# Tuning an antibody against an archaeal Rieske protein

The target is a Rieske (2Fe-2S) protein from a Candidatus Bathyarchaeota archaeon: MPSIDEADLKDGTMKMVNVSGKDILLARIGNEVFGVSNICPCRGCDLSKGKLEGYIVSCPCHDWKFDVRTGVYLKTNKKVLTIYRCKIENGKIHIEIF

The starting binder is an antibody Fv: VH: QVQLQESGPGLVKPSETLSLTCTVSGGSINDVYEYWGWIRQPPGKGLEWIGSINILEFADYNPSLKSRVTISVDTSKNQFSLKMNSMTAADTAVYYCAREGLRRLGGGGSRRTMTFDYWGQGTLVTVSS VL: QSALTQPPSVSGAPGQRVAISCTGSSALIGAGSKAHWYQQLPRTAPKLLIYGSRNRPSGVPDRFSGSQSGTSASLVITGLQPEDEADYFCQSYDSSTGSTVFGTGTKVTVL

Predicted structure:
Amino acid sequence: MPSIDEADLKDGTMKMVNVSGKDILLARIGNEVFGVSNICPCRGCDLSKGKLEGYIVSCPCHDWKFDVRTGVYLKTNKKVLTIYRCKIENGKIHIEIF
Amino acid sequence: QVQLQESGPGLVKPSETLSLTCTVSGGSINDVYEYWGWIRQPPGKGLEWIGSINILEFADYNPSLKSRVTISVDTSKNQFSLKMNSMTAADTAVYYCAREGLRRLGGGGSRRTMTFDYWGQGTLVTVSS
Amino acid sequence: QSALTQPPSVSGAPGQRVAISCTGSSALIGAGSKAHWYQQLPRTAPKLLIYGSRNRPSGVPDRFSGSQSGTSASLVITGLQPEDEADYFCQSYDSSTGSTVFGTGTKVTVL
């Protein structure tokens, strides 16, 4: 299971990581870490360059908003982003890759 | 292998609306990261992107054409379409449909790009009285 | 507003090297924005030739190569062949507008 150091992802921040050939956006809210596809469906914009406010990531290109817990696009309430399960254990963030 | 084929009228009168359909075969319109686009080329001139759409109807349009263009997708027919209002002689062109696919580049950072990797054969649309 | 400029034409004899430039703003060609190249043979649809500045899709001969520096991209054809006589277009994506932009096009003539 790929992992990164917990210290590399501060509370309230997000970071793109490439693991197993996948571009994954990690978002940390308190003791929770969420993983979603980093690629916005608005023609490949990089979500890590957007904004994270609570559980909501905003795409920098068209200001599309997604809930990182569910992968849902807020405007249509449809699941759009792939979810990658994450857990914090022994100072590391583990990322489940399918 | 994915194949695209344009269909629609070859002749349109000035001020009228162009309607074209692209039929996709050898593959399906089923991935939110794949876009389906229209590009045109006036005779003897360059390529002009018109717009692109995905299965959730997320669409981007060329700003210079946006006010008179609508692209639609019908996943049940495996088709997408172009509607362009208020046609003039300047709109005479070969119209292509194409798939805009996501490709990996490798390395760190943002490593994705979008390219037009499958194209239809093109259809000439002439705007004339 | 956004434009990718190419020379209108270049020519060479069989076996020679030709280069095609593609220049634009930093929004179109730069660290975050890579050029792609398409070959259009006479009376045919364009075909993807180079993507992400330098990558060749399967089936594209290695005599085609691409590079990018600053706000300029370049397509180089070595060992020029008669079948390389075509129009060549660069293309990029303007992330500020969500727009695809094609270059002005270059006709390659094989003498």

The site centers on a target loop containing I39, P41 and R43, flanked by D23, H62, W64, Y73 and V80. Binder residues always carry a VH or VL prefix, and numbering runs sequentially along each chain rather than following an antibody scheme.

All structures and binding effects here are computed predictions, not laboratory measurements. Each design is built on and compared with the template, the best design so far.

## VH Y33→W

VH Y33, in CDR-H1, hydrogen-bonds to the backbone of I39 and rests against I39 and P41. Relative to the template, tryptophan here is predicted to bind worse.

The variant cannot be placed reliably, so its contacts are unknown. The larger ring may fit the loop less well. Tyrosine stays.

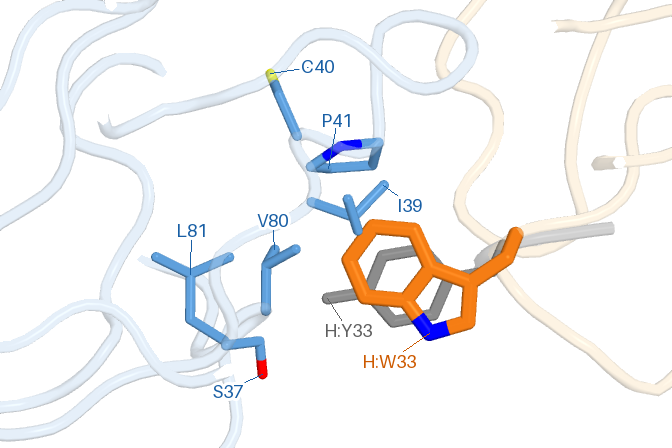
VH Y33→W near I39 and P41, with the old side chain gray, the new one orange and target residues blue. Dashes in these pictures mark polar contacts in a single prediction; only those that persist from model to model count as bonds in the text.

## VH S110→Y

VH S110, in CDR-H3, only grazes D46. With tyrosine in its place, the modelled complex is about as stable as before.

The ring reaches M16 and N18, but covering this extra surface apparently earns little. The template is unchanged.

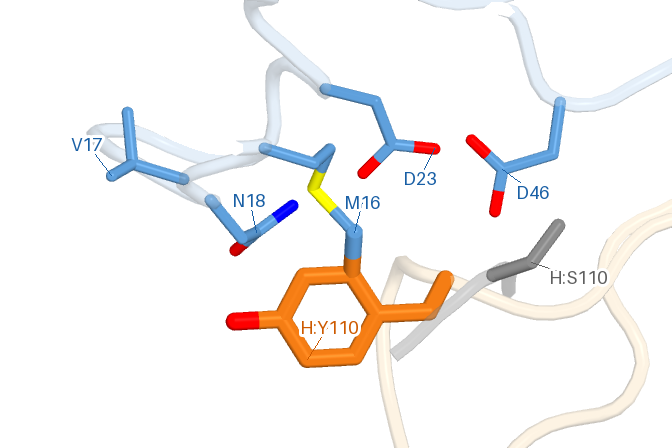
VH S110→Y with target M16, N18, D23 and D46.

## VH Y33→V/N54→L

This design replaces VH Y33, which holds I39 and P41, and VH N54, a CDR-H2 residue that brushes P41. In the prediction, the pair seems to strongly disfavor complex formation.

No trustworthy pose emerges. Valine lacks tyrosine's reach and hydroxyl, a plausible cost, but the leucine could also contribute. Neither is kept.

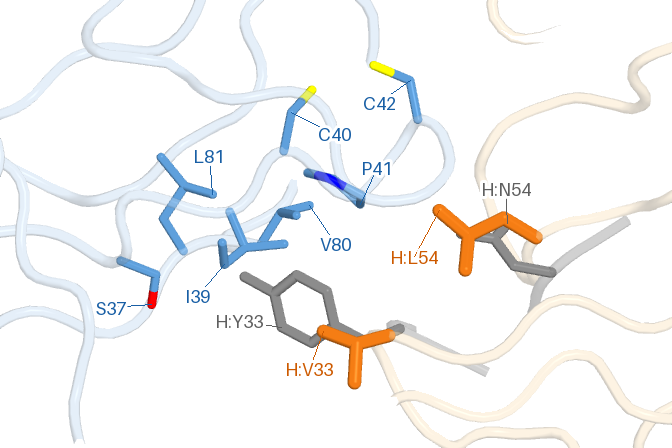
VH Y33→V/N54→L laid onto the earlier design's pose, near target I39, P41 and V80.

## VH S110→R

Here VH S110, with its faint contact to D46, becomes long and positively charged. The swap is expected to leave affinity roughly intact.

The arginine skims G44 and C45 without forming a salt bridge to D46. The position looks tolerant, and serine remains.

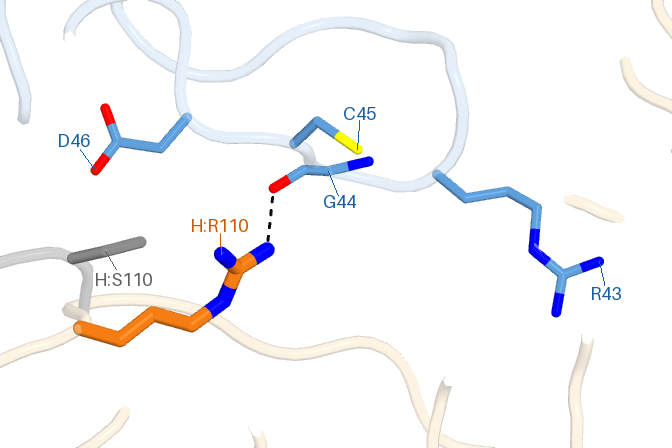
VH S110→R beside the target stretch from R43 to D46.

## VL S95→T

VL S95, in CDR-L3, makes marginal contact with C61. Seemingly, the threonine variant's predicted affinity is about the same as the template's.

Threonine finds no lasting partner on the target, as might be expected at the fringe of the site. The swap is dropped.

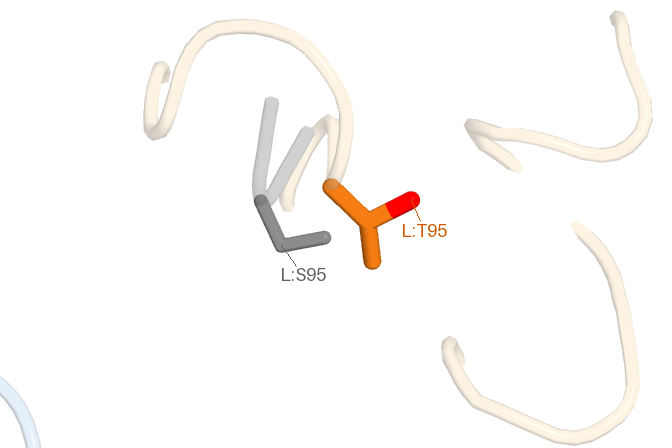
VL S95→T, with the old binder laid onto the new pose and no target residue close enough to draw.

## VH E100→Y

VH E100, in CDR-H3, forms a salt bridge with R43. My guess from the modelling is that tyrosine leaves binding essentially unchanged.

The tyrosine makes no consistent target contact, and VL T100 loses its hydrogen bond to R43. Meanwhile, VH Y35 gains one to the backbone of C42, which may compensate. Glutamate stays, though its salt bridge appears dispensable in this setting.

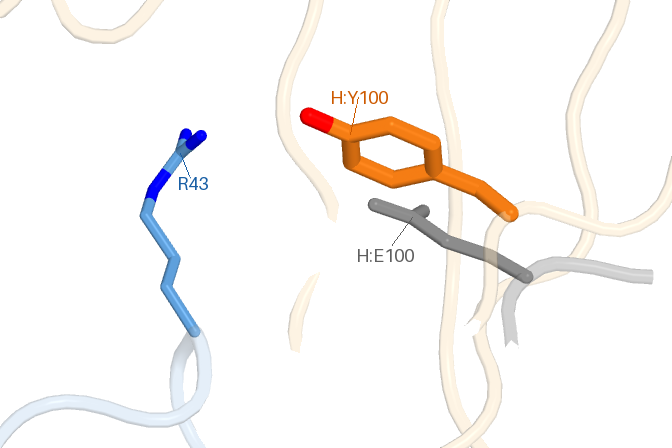
VH E100→Y next to target R43.

## VH Y33→A/S52→R

Alanine strips away the VH Y33 ring that meets I39 and P41, while arginine replaces VH S52, which lightly touches R43. This design is predicted to bind far worse than the template.

Its pose is too uncertain to read. Losing the ring and putting a positive charge near R43 could both hurt, and their effects cannot be separated. Both are discarded.

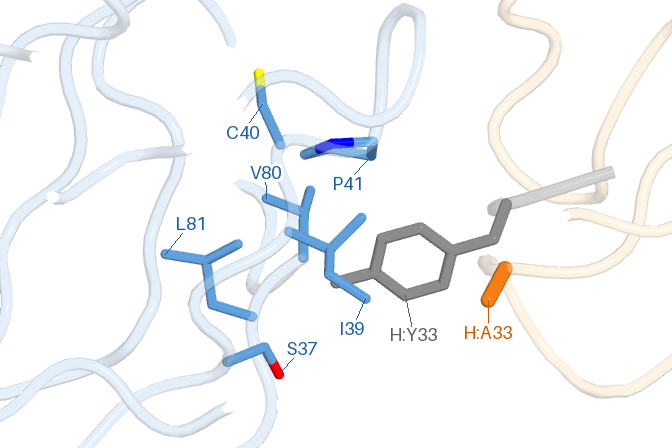
The VH Y33→A swap of this pair, with target I39, C40 and P41.

## VH Y35→I

VH Y35, also in CDR-H1, hydrogen-bonds to the backbone of P41 and lies against P41 and R43. If the binder acquires isoleucine here, the computed complex is less stable.

Isoleucine does not keep hold of the target, and the pose shifts. VH N54 takes over the bond to P41, and VH F58 meets C42 and R43. However, VH R112 lets go of I39, and VH M114 and VL T100 lose R43. The tyrosine probably helps set the binder's orientation, and it is retained.

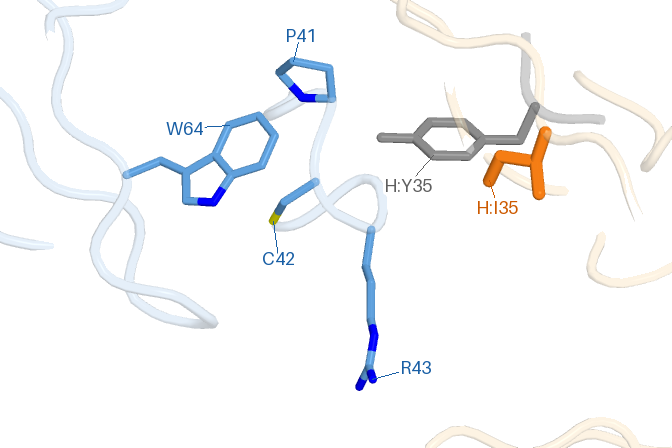
VH Y35→I with target P41, C42, R43 and W64.

## VH Y33→R

Arginine offers length and hydrogen-bond donors in place of the VH Y33 contacts with I39 and P41. The modelled swap seems to disfavor complex formation.

There is no dependable pose to inspect. A flexible, charged chain may be a poor substitute for a flat ring on this nonpolar patch. The template keeps tyrosine.

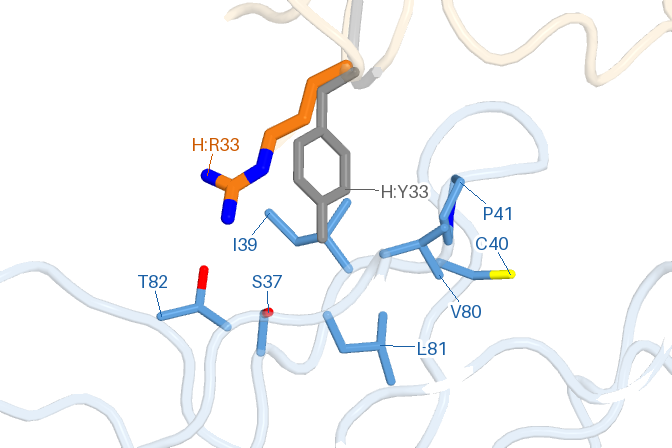
VH Y33→R near target I39, P41 and V80.

## VL T100→N

VL T100, in CDR-L3, hydrogen-bonds to R43. Swapping it for asparagine is expected to raise affinity greatly.

Asparagine makes only slight contact with R43, while VH L56 newly settles against P41. A subtle reseating of the binder is possible, but the contacts do not explain so large a gain. This design becomes the template.

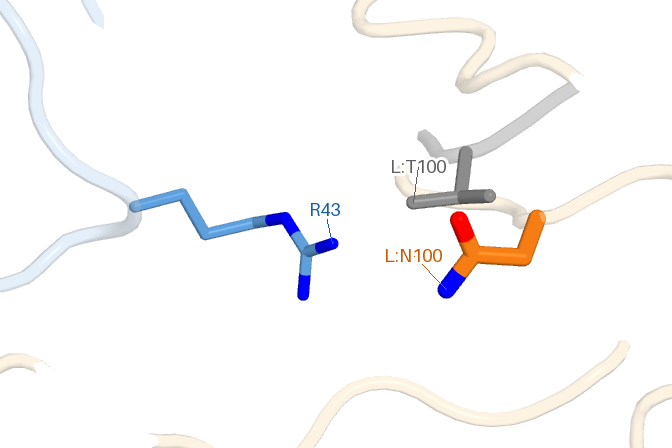
VL T100→N beside target R43.

## VH R112→Y

VH R112, in CDR-H3, forms a salt bridge with D23 and leans on I39. The tyrosine variant's predicted affinity is higher than the template's.

Tyrosine keeps both partners, now reaching D23 through a hydrogen bond, and VH S110 also gains a bond to D23. A rigid ring with a polar tip probably suits a spot where a hydrophobic residue neighbors an acid. The swap joins the template.

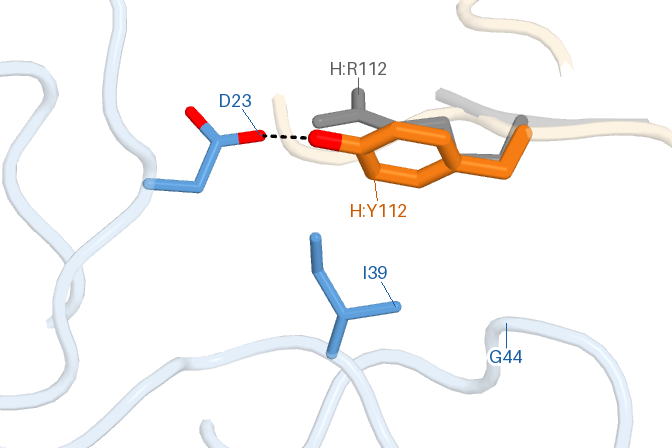
VH R112→Y with target D23, I39 and G44.

## VH D60→E/M114→N

Both old residues face R43: VH D60 in CDR-H2 forms a salt bridge with it, and VH M114 in CDR-H3 presses against it. Going by the prediction, my guess is that the pair strengthens binding.

Glutamate preserves the salt bridge, while asparagine hardly reaches R43. The longer acid might offer better geometry, but neither swap can be credited alone. Both enter the template.

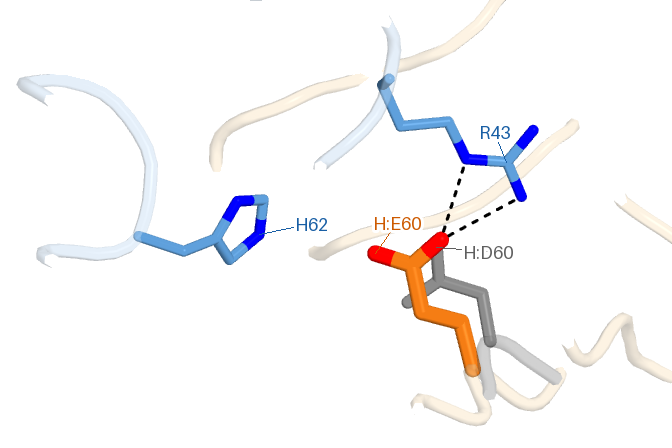
The VH D60→E swap of this pair, with target R43 and H62.

## VL N100→E

VL N100 sits at the edge of contact with R43. Glutamate here is predicted to bind about as well as the template.

A salt bridge to R43 does form. With VH E60 and VH E100 already nearby, another acid may only repay the cost of shedding its water. Asparagine stays.

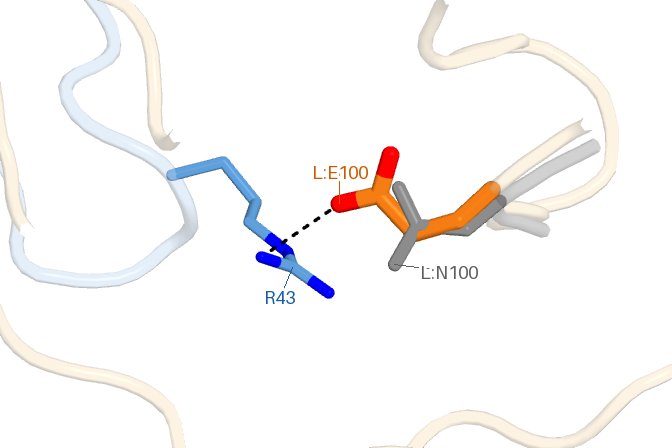
VL N100→E facing target R43.

## VH Y33→W/Y112→T

In the current template, VH Y33 bonds to the I39 backbone and covers I39, C40 and P41. VH Y112 touches I39 and bonds to D23. With both swapped, the modelled complex is far less stable.

Tryptophan keeps the backbone bond and meets I39 and P41, but not C40. Threonine still touches I39 but exchanges D23 for a bond to the G44 backbone. Since tryptophan alone fared worse earlier, it probably shares the blame, though the split is unknown. Both tyrosines remain.

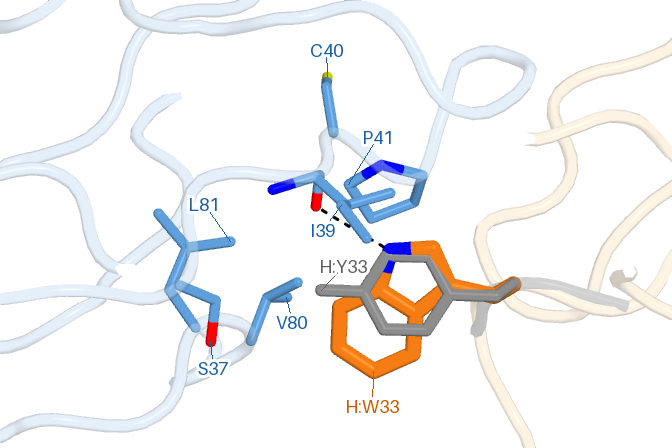
The VH Y33→W swap of this pair, with target I39, C40 and P41.

## VH N114→L

VH N114 makes only glancing contact with R43. In the model, leucine seems to leave complex formation unaffected.

Leucine restores the close contact with R43 that methionine had, with no evident benefit. This hints that VH D60→E drove the earlier paired gain, although it was never tried alone. The template keeps asparagine.

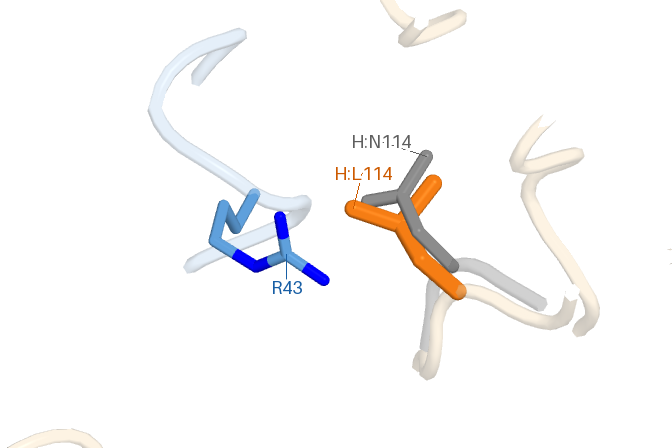
VH N114→L alongside target R43.

## The best design

The overall best carries VH D60→E/R112→Y/M114→N and VL T100→N. It is predicted to bind far better than the start, with a confidently modelled interface.

Its sequence is: VH: QVQLQESGPGLVKPSETLSLTCTVSGGSINDVYEYWGWIRQPPGKGLEWIGSINILEFAEYNPSLKSRVTISVDTSKNQFSLKMNSMTAADTAVYYCAREGLRRLGGGGSRYTNTFDYWGQGTLVTVSS VL: QSALTQPPSVSGAPGQRVAISCTGSSALIGAGSKAHWYQQLPRTAPKLLIYGSRNRPSGVPDRFSGSQSGTSASLVITGLQPEDEADYFCQSYDSSTGSNVFGTGTKVTVL

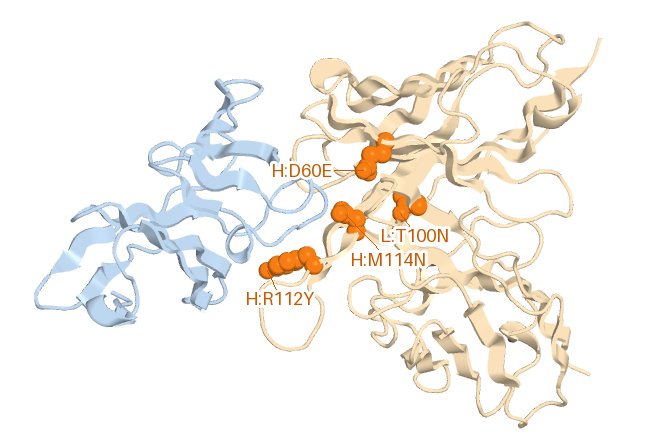
The whole final complex, with the target pale blue, the binder pale orange and side chains that differ from the start as orange spheres.

## What this target wants

Along the I39–P41 loop, the predictions favor tyrosines at VH 33 and VH 35, which combine ring contact with backbone hydrogen bonds. They favor another at VH 112, spanning I39 and D23. In the best design, VH R104 and VH S110 also engage D23, while VH V32, VH L56 and VH F58 together cover P41, H62, W64, Y73 and V80, though these roles were not tested directly.

Around R43, the favored arrangement has glutamate at VH 60 and asparagine at VL 100, where glutamate does about as well. VH E100 and VL Y93 complete that pocket, although VH 100 also tolerated tyrosine.

The predictions argue against replacing VH Y33, since every design that did so fared worse, and against isoleucine at VH 35. They offer little reward for extra charge or nonpolar contact at R43, or for larger side chains at VH 110.